Mutating a helical minibinder against a KaiC-like domain-containing protein

Target, a KaiC-like domain-containing protein (possibly just one domain of it): MFKRIDRELKKLPKNFVVGIATSSKSYKKTNIDVLNFLVNKQYAQGSYITANMPYTHLIDMFEKNCINTEKLHFIDCITKTTGAKLPKAKNCVFVSSPSHLTELSTALHDYITSSKGDDKFIHIDSLSTLRIHNKRRDVLRLVHYLSSKMKAFGLMGMVVSLNKETDKELIAELGHICDKIIYI

Starting binder, 63 residues: MSEADKPTEEVLFVLVDEMHALEMKAIRLKAEGDPEAAETTRKKRAVGDEIYRRIRARQAANQ

Structure prediction before any mutation:
Amino acid sequence: MFKRIDRELKKLPKNFVVGIATSSKSYKKTNIDVLNFLVNKQYAQGSYITANMPYTHLIDMFEKNCINTEKLHFIDCITKTTGAKLPKAKNCVFVSSPSHLTELSTALHDYITSSKGDDKFIHIDSLSTLRIHNKRRDVLRLVHYLSSKMKAFGLMGMVVSLNKETDKELIAELGHICDKIIYI
Amino acid sequence: MSEADKPTEEVLFVLVDEMHALEMKAIRLKAEGDPEAAETTRKKRAVGDEIYRRIRARQAANQ
């Protein structure tokens, strides 16, 4: 890996909005490295939106990689679509599907407004998966809405992960919203 | 899925946009010391309550 994600994140301004364009091969490691920096090194708390991996798998993966999950809130867009029994989780909100962006928006609003703190972040994993289930326009609307709300409430930052091999047009359009697009 | 359920997402987006606009306005008015901040906040809460009511109704109908 030629780039260190933590060195790139340190360069960002206050209330950063960053896109991370990564390959399918690097995807999991990149997300772990982002959370290690934000949670373990910056002592931030945050909400992790998952449209790829169910909450229970994420918790197991993060704990195995020494991420302090006590700092994390989750919004799970997948588990209800599988028909599986919802796990009992105080730190996870389950929305109906990845195509219900308004449910996702309201869950994020609740998280953003539930407590004050400059050290809160939002991580969307992944915008590419949400794009599969929604029009590009609506996905961009979500990011813009969250960016505006984040700055108004003083959040630390917003990270949106992307597939650099398949989402080139989405990445280009996000360049107008994000402070930076980091390519891994 | 009924016909009423399908147009709900577009209606919800409109309400979310309205709630967001009221929220940004209320924040600005409060910073300026404008007395309209309280009414704007009440309007935002009313829109928020309607969004949650519609979301819960849709979830119940889909069960």

The site was mostly helical. One side comprised the target's loop residues S99 and H100 and the helix running on from L101 through D110. The other included target D138, R141, Y145, K149, A152 and F153. The binder met this surface with two helices. All structures and binding effects described here were inferred by computation, not observed experimentally. Each step made one mutation in the current lead, meaning the best design up to that point.

1. R to S at position 58 shortened a residue in the binder's second helix that lay against target H100 and formed a salt bridge with target E103. The mutant was a poorer predicted binder than the starting design. It could not be placed reliably on the target, but serine presumably lacked both the reach and the charge to pair with E103.

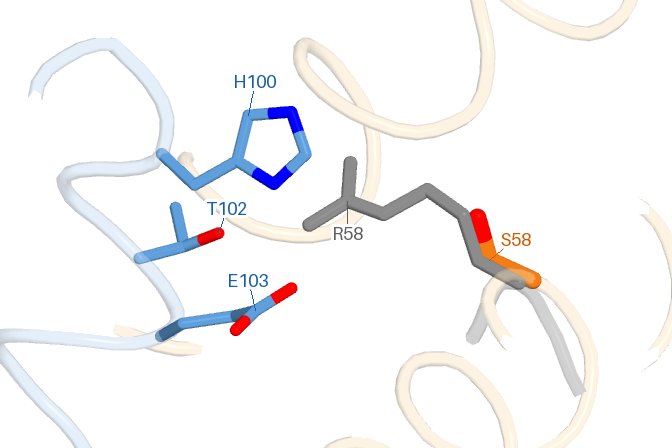
R to S at position 58, overlaid on the earlier pose, with the old side chain gray, the new one orange, and target H100, T102 and E103 blue. Only one of the repeated predictions is pictured each time, with dashes for its possible hydrogen bonds; the text goes by what most predictions agree on, which may be fewer bonds.

2. In the binder's first helix, F13 touched target L101, T102, D138 and R141. F to N at position 13 was predicted to destabilize the complex. No dependable pose emerged, though a small polar amide would probably cover this patch less well than a phenyl ring.

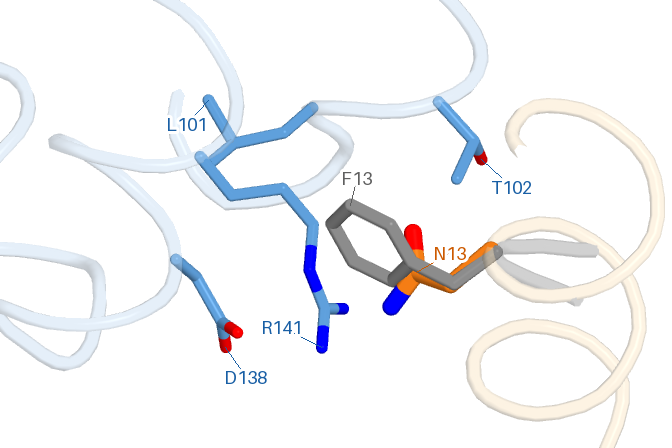
F to N at position 13, overlaid on the earlier pose, with target L101, T102, D138 and R141.

3. E to P at position 9 replaced a first-helix glutamate that hydrogen-bonded to the backbone of target L101 and T102, and to the T102 side chain. The result was a poorer predicted binder, with an uncertain placement. Proline has no side-chain acceptor for those bonds, and it may also have strained the helix.

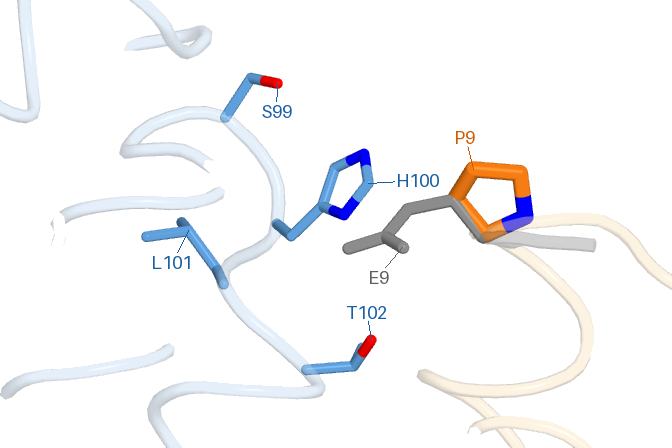
E to P at position 9, overlaid on the earlier pose, with target S99 through T102.

4. Binder H20, on the first helix, rested on target Y145. With H to Y at position 20, the complex was predicted to be destabilized. The larger ring may have fitted badly, but the model was too uncertain to show its contacts.

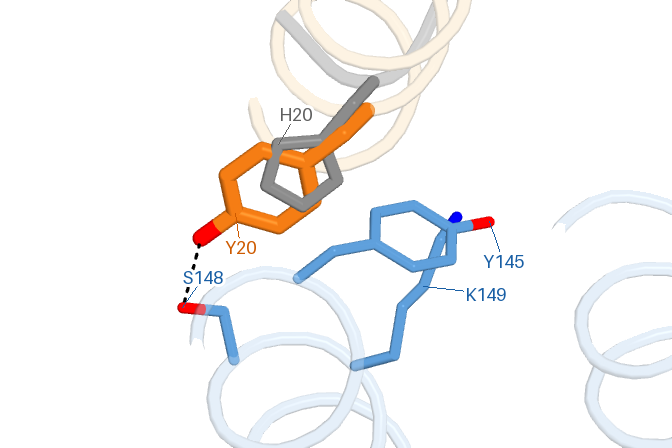
H to Y at position 20, near target Y145, S148 and K149.

5. R to E at position 45 reversed the charge of a second-helix residue that had no consistent contact with the target. This gave a better predicted binder, which became the current lead. E45 did not engage the target either, and binder Y52 lost a hydrogen bond to the backbone of target T106, while binder I55 lost contact with that threonine. The contacts did not explain the gain.

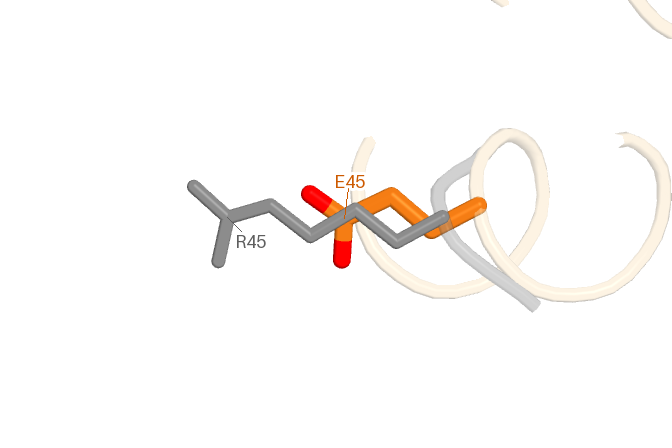
R to E at position 45, with no target residue near enough to draw.

6. V to R at position 16 altered a first-helix residue lying against target T102 and Y145. Predicted stability was essentially unchanged, so valine stayed. The arginine still touched Y145 but sat near the like charge of target R141, while binder H20 gained a hydrogen bond and packing with target S148. These effects may have cancelled.

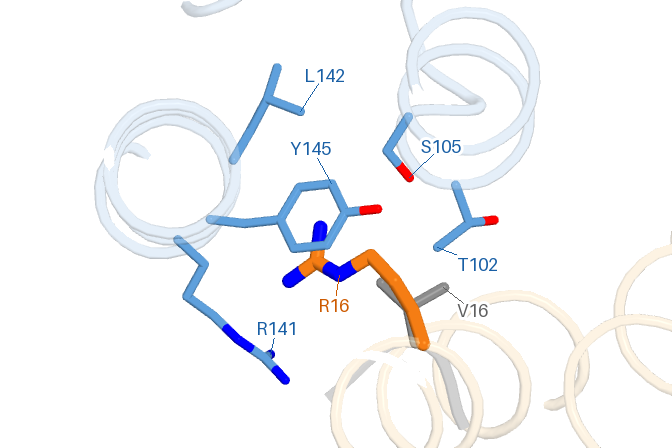
V to R at position 16, among target T102, S105, R141, L142 and Y145.

7. R to N at position 58 put a neutral amide where arginine had met target H100 and E103. The mutation was predicted to destabilize the complex greatly, and no trustworthy pose was found. As with serine, polarity alone seemed a poor substitute for a long, positive side chain.

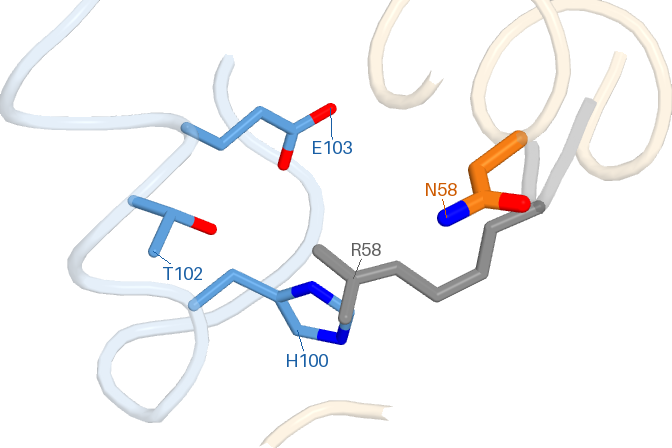
R to N at position 58, beside target H100, T102 and E103.

8. Binder L12, in the first helix, touched only target T102. L to A at position 12 produced a far poorer predicted binder. Its placement was unresolved, but the leucine's nonpolar bulk may have mattered more than its modest contact suggested.

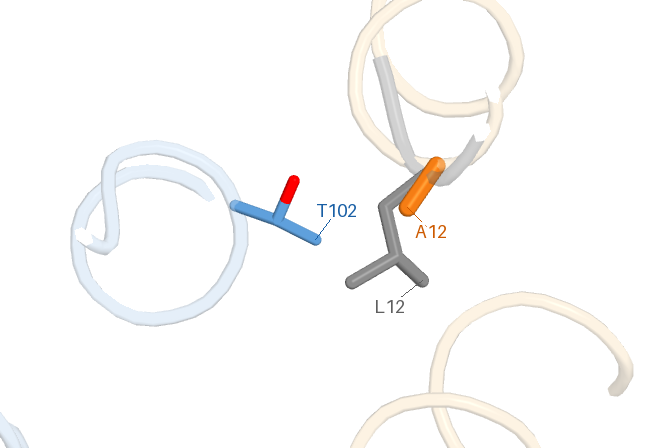
L to A at position 12, beside target T102.

9. M to H at position 19 exchanged a first-helix methionine that leaned on target H109. This was predicted to stabilize the complex, and H19 joined E45 in the current lead. The histidine kept the H109 contact, and neighboring binder H20 gained packing and a hydrogen bond with target K149. The benefit may therefore have come partly through that neighbor.

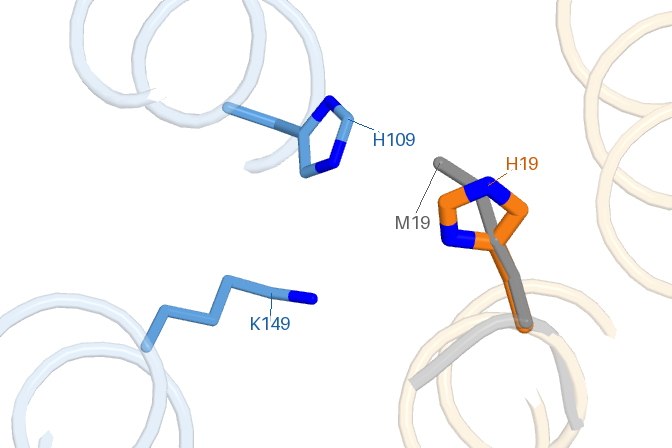
M to H at position 19, with target H109 and K149.

10. P to K at position 7 changed a residue early in the first helix that made no lasting target contact. The mutant was a far better predicted binder, and K7 was carried forward. The lysine also stayed off the target, but binder M1 now lay against target H100. Removing proline may have let the N-terminus settle differently, an indirect effect that the contacts could only suggest.

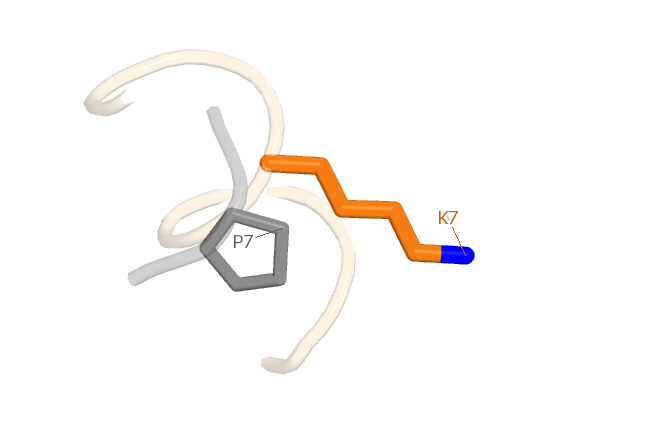
P to K at position 7, with no target residue near enough to draw.

11. L to S at position 12 swapped the leucine on target T102 for a small polar residue. A large destabilization of the complex was predicted. Serine still touched T102, binder F13 and I55 made new contacts with it, and binder E10 formed a salt bridge with target K135. However, binder D17 no longer lay against target Y145, and binder R58 lost target H100 and E103. The binder had apparently shifted into a less favorable fit.

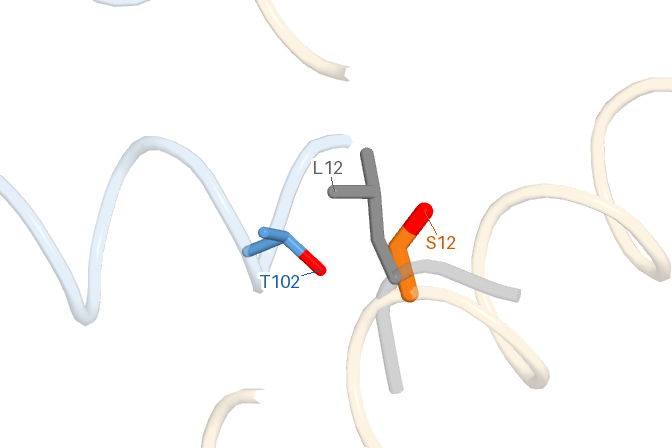
L to S at position 12, next to target T102.

12. L to K at position 12 offered target T102 a long, charged side chain in place of leucine. This was a much poorer predicted binder than the current lead. Lysine reached T102, but binder M1 lost target S99 and H100, and binder Q59 lost its hydrogen bond to target E103. Together with alanine and serine, this suggested that the position needed leucine's shape and nonpolar character, beyond simple reach.

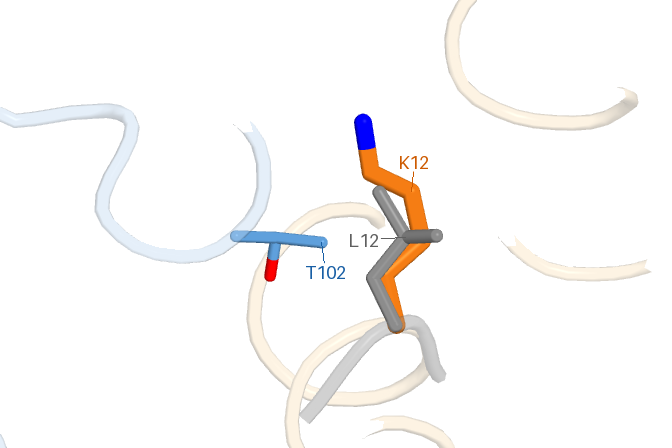
L to K at position 12, with target T102.

13. In the current lead, F13 contacted target L101, T102 and D138. F to M at position 13 left predicted binding about the same, and phenylalanine was retained. Methionine kept T102 and D138, though not L101. Given the asparagine result, hydrophobic bulk seemed more important here than aromaticity.

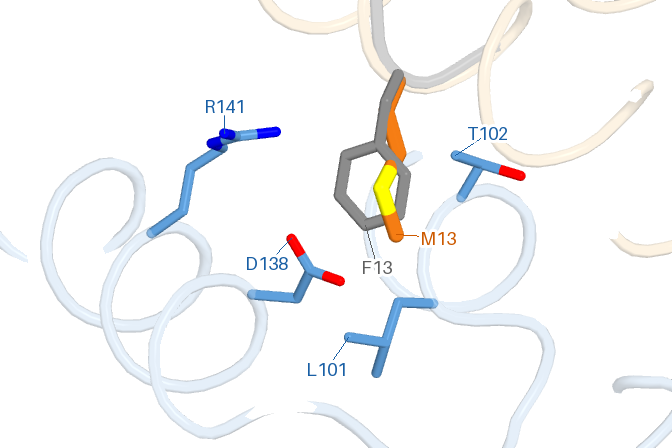
F to M at position 13, facing target L101, T102, D138 and R141.

14. E to Y at position 9 replaced the glutamate that touched target H100 and hydrogen-bonded to target L101 and T102. The mutation was predicted to destabilize the complex severely, leaving no reliable pose. A carboxylate suits the exposed backbone NH groups at the start of a helix, and probably neither tyrosine nor proline could cap the target's helix that way.

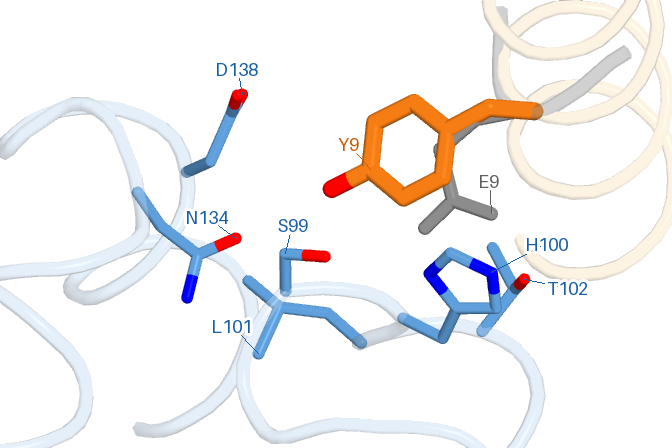
E to Y at position 9, with target S99 through T102, N134 and D138.

15. R to E at position 58 reversed the charge of the residue that engaged target H100 and E103. The outcome was a far poorer predicted binder whose placement remained unclear. Repulsion from E103 was plausible, although the loss of the salt bridge was the likely cost shared by all three replacements.

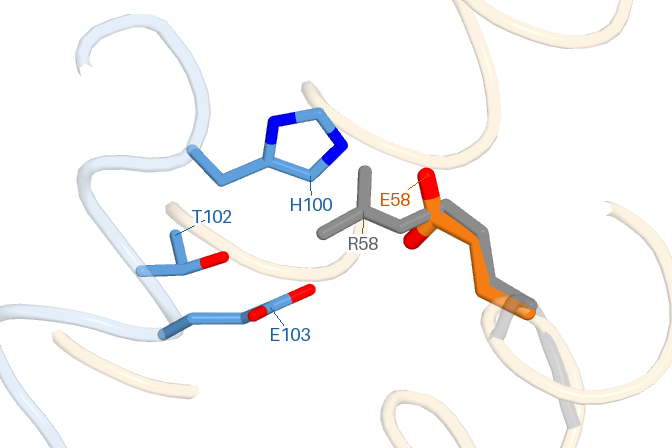
R to E at position 58, overlaid on the earlier pose, with target H100, T102 and E103.

The best design overall came from step 10 and carried K7, H19 and E45. It was a far better predicted binder than the start, with a confidently modelled interface.

Final sequence: MSEADKKTEEVLFVLVDEHHALEMKAIRLKAEGDPEAAETTRKKEAVGDEIYRRIRARQAANQ

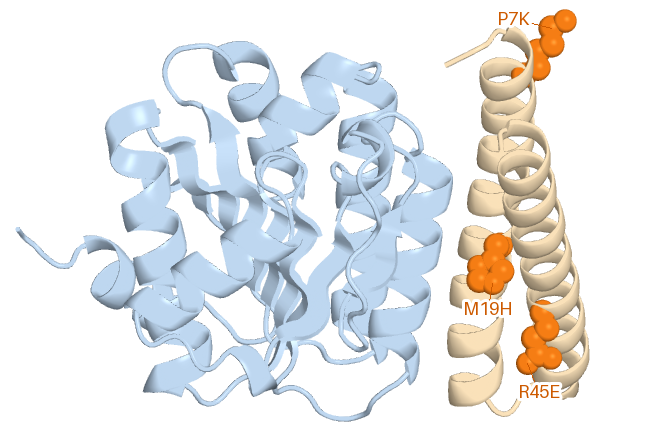
The final complex, with the target pale blue, the binder pale orange and the mutated side chains as orange spheres.

The predictions favored a binder anchored around target H100 to E103. That meant a carboxylate at binder position 9, leucine at 12, a large hydrophobic residue such as phenylalanine or methionine at 13, and arginine at 58. Farther along, they preferred histidine to methionine at 19, against target H109, and histidine to tyrosine at 20, against target Y145 and K149. Position 16 accepted valine or arginine. Binder E23, M24 and I27 covered the target's K149 to F153 patch, and binder Y52 hydrogen-bonded to target D110, but none of these was varied.

Away from the interface, the predictions favored lysine over proline at 7 and glutamate over arginine at 45. They argued against proline or tyrosine at 9, small or charged residues at 12, a small polar residue at 13, and removing or reversing the positive charge at 58.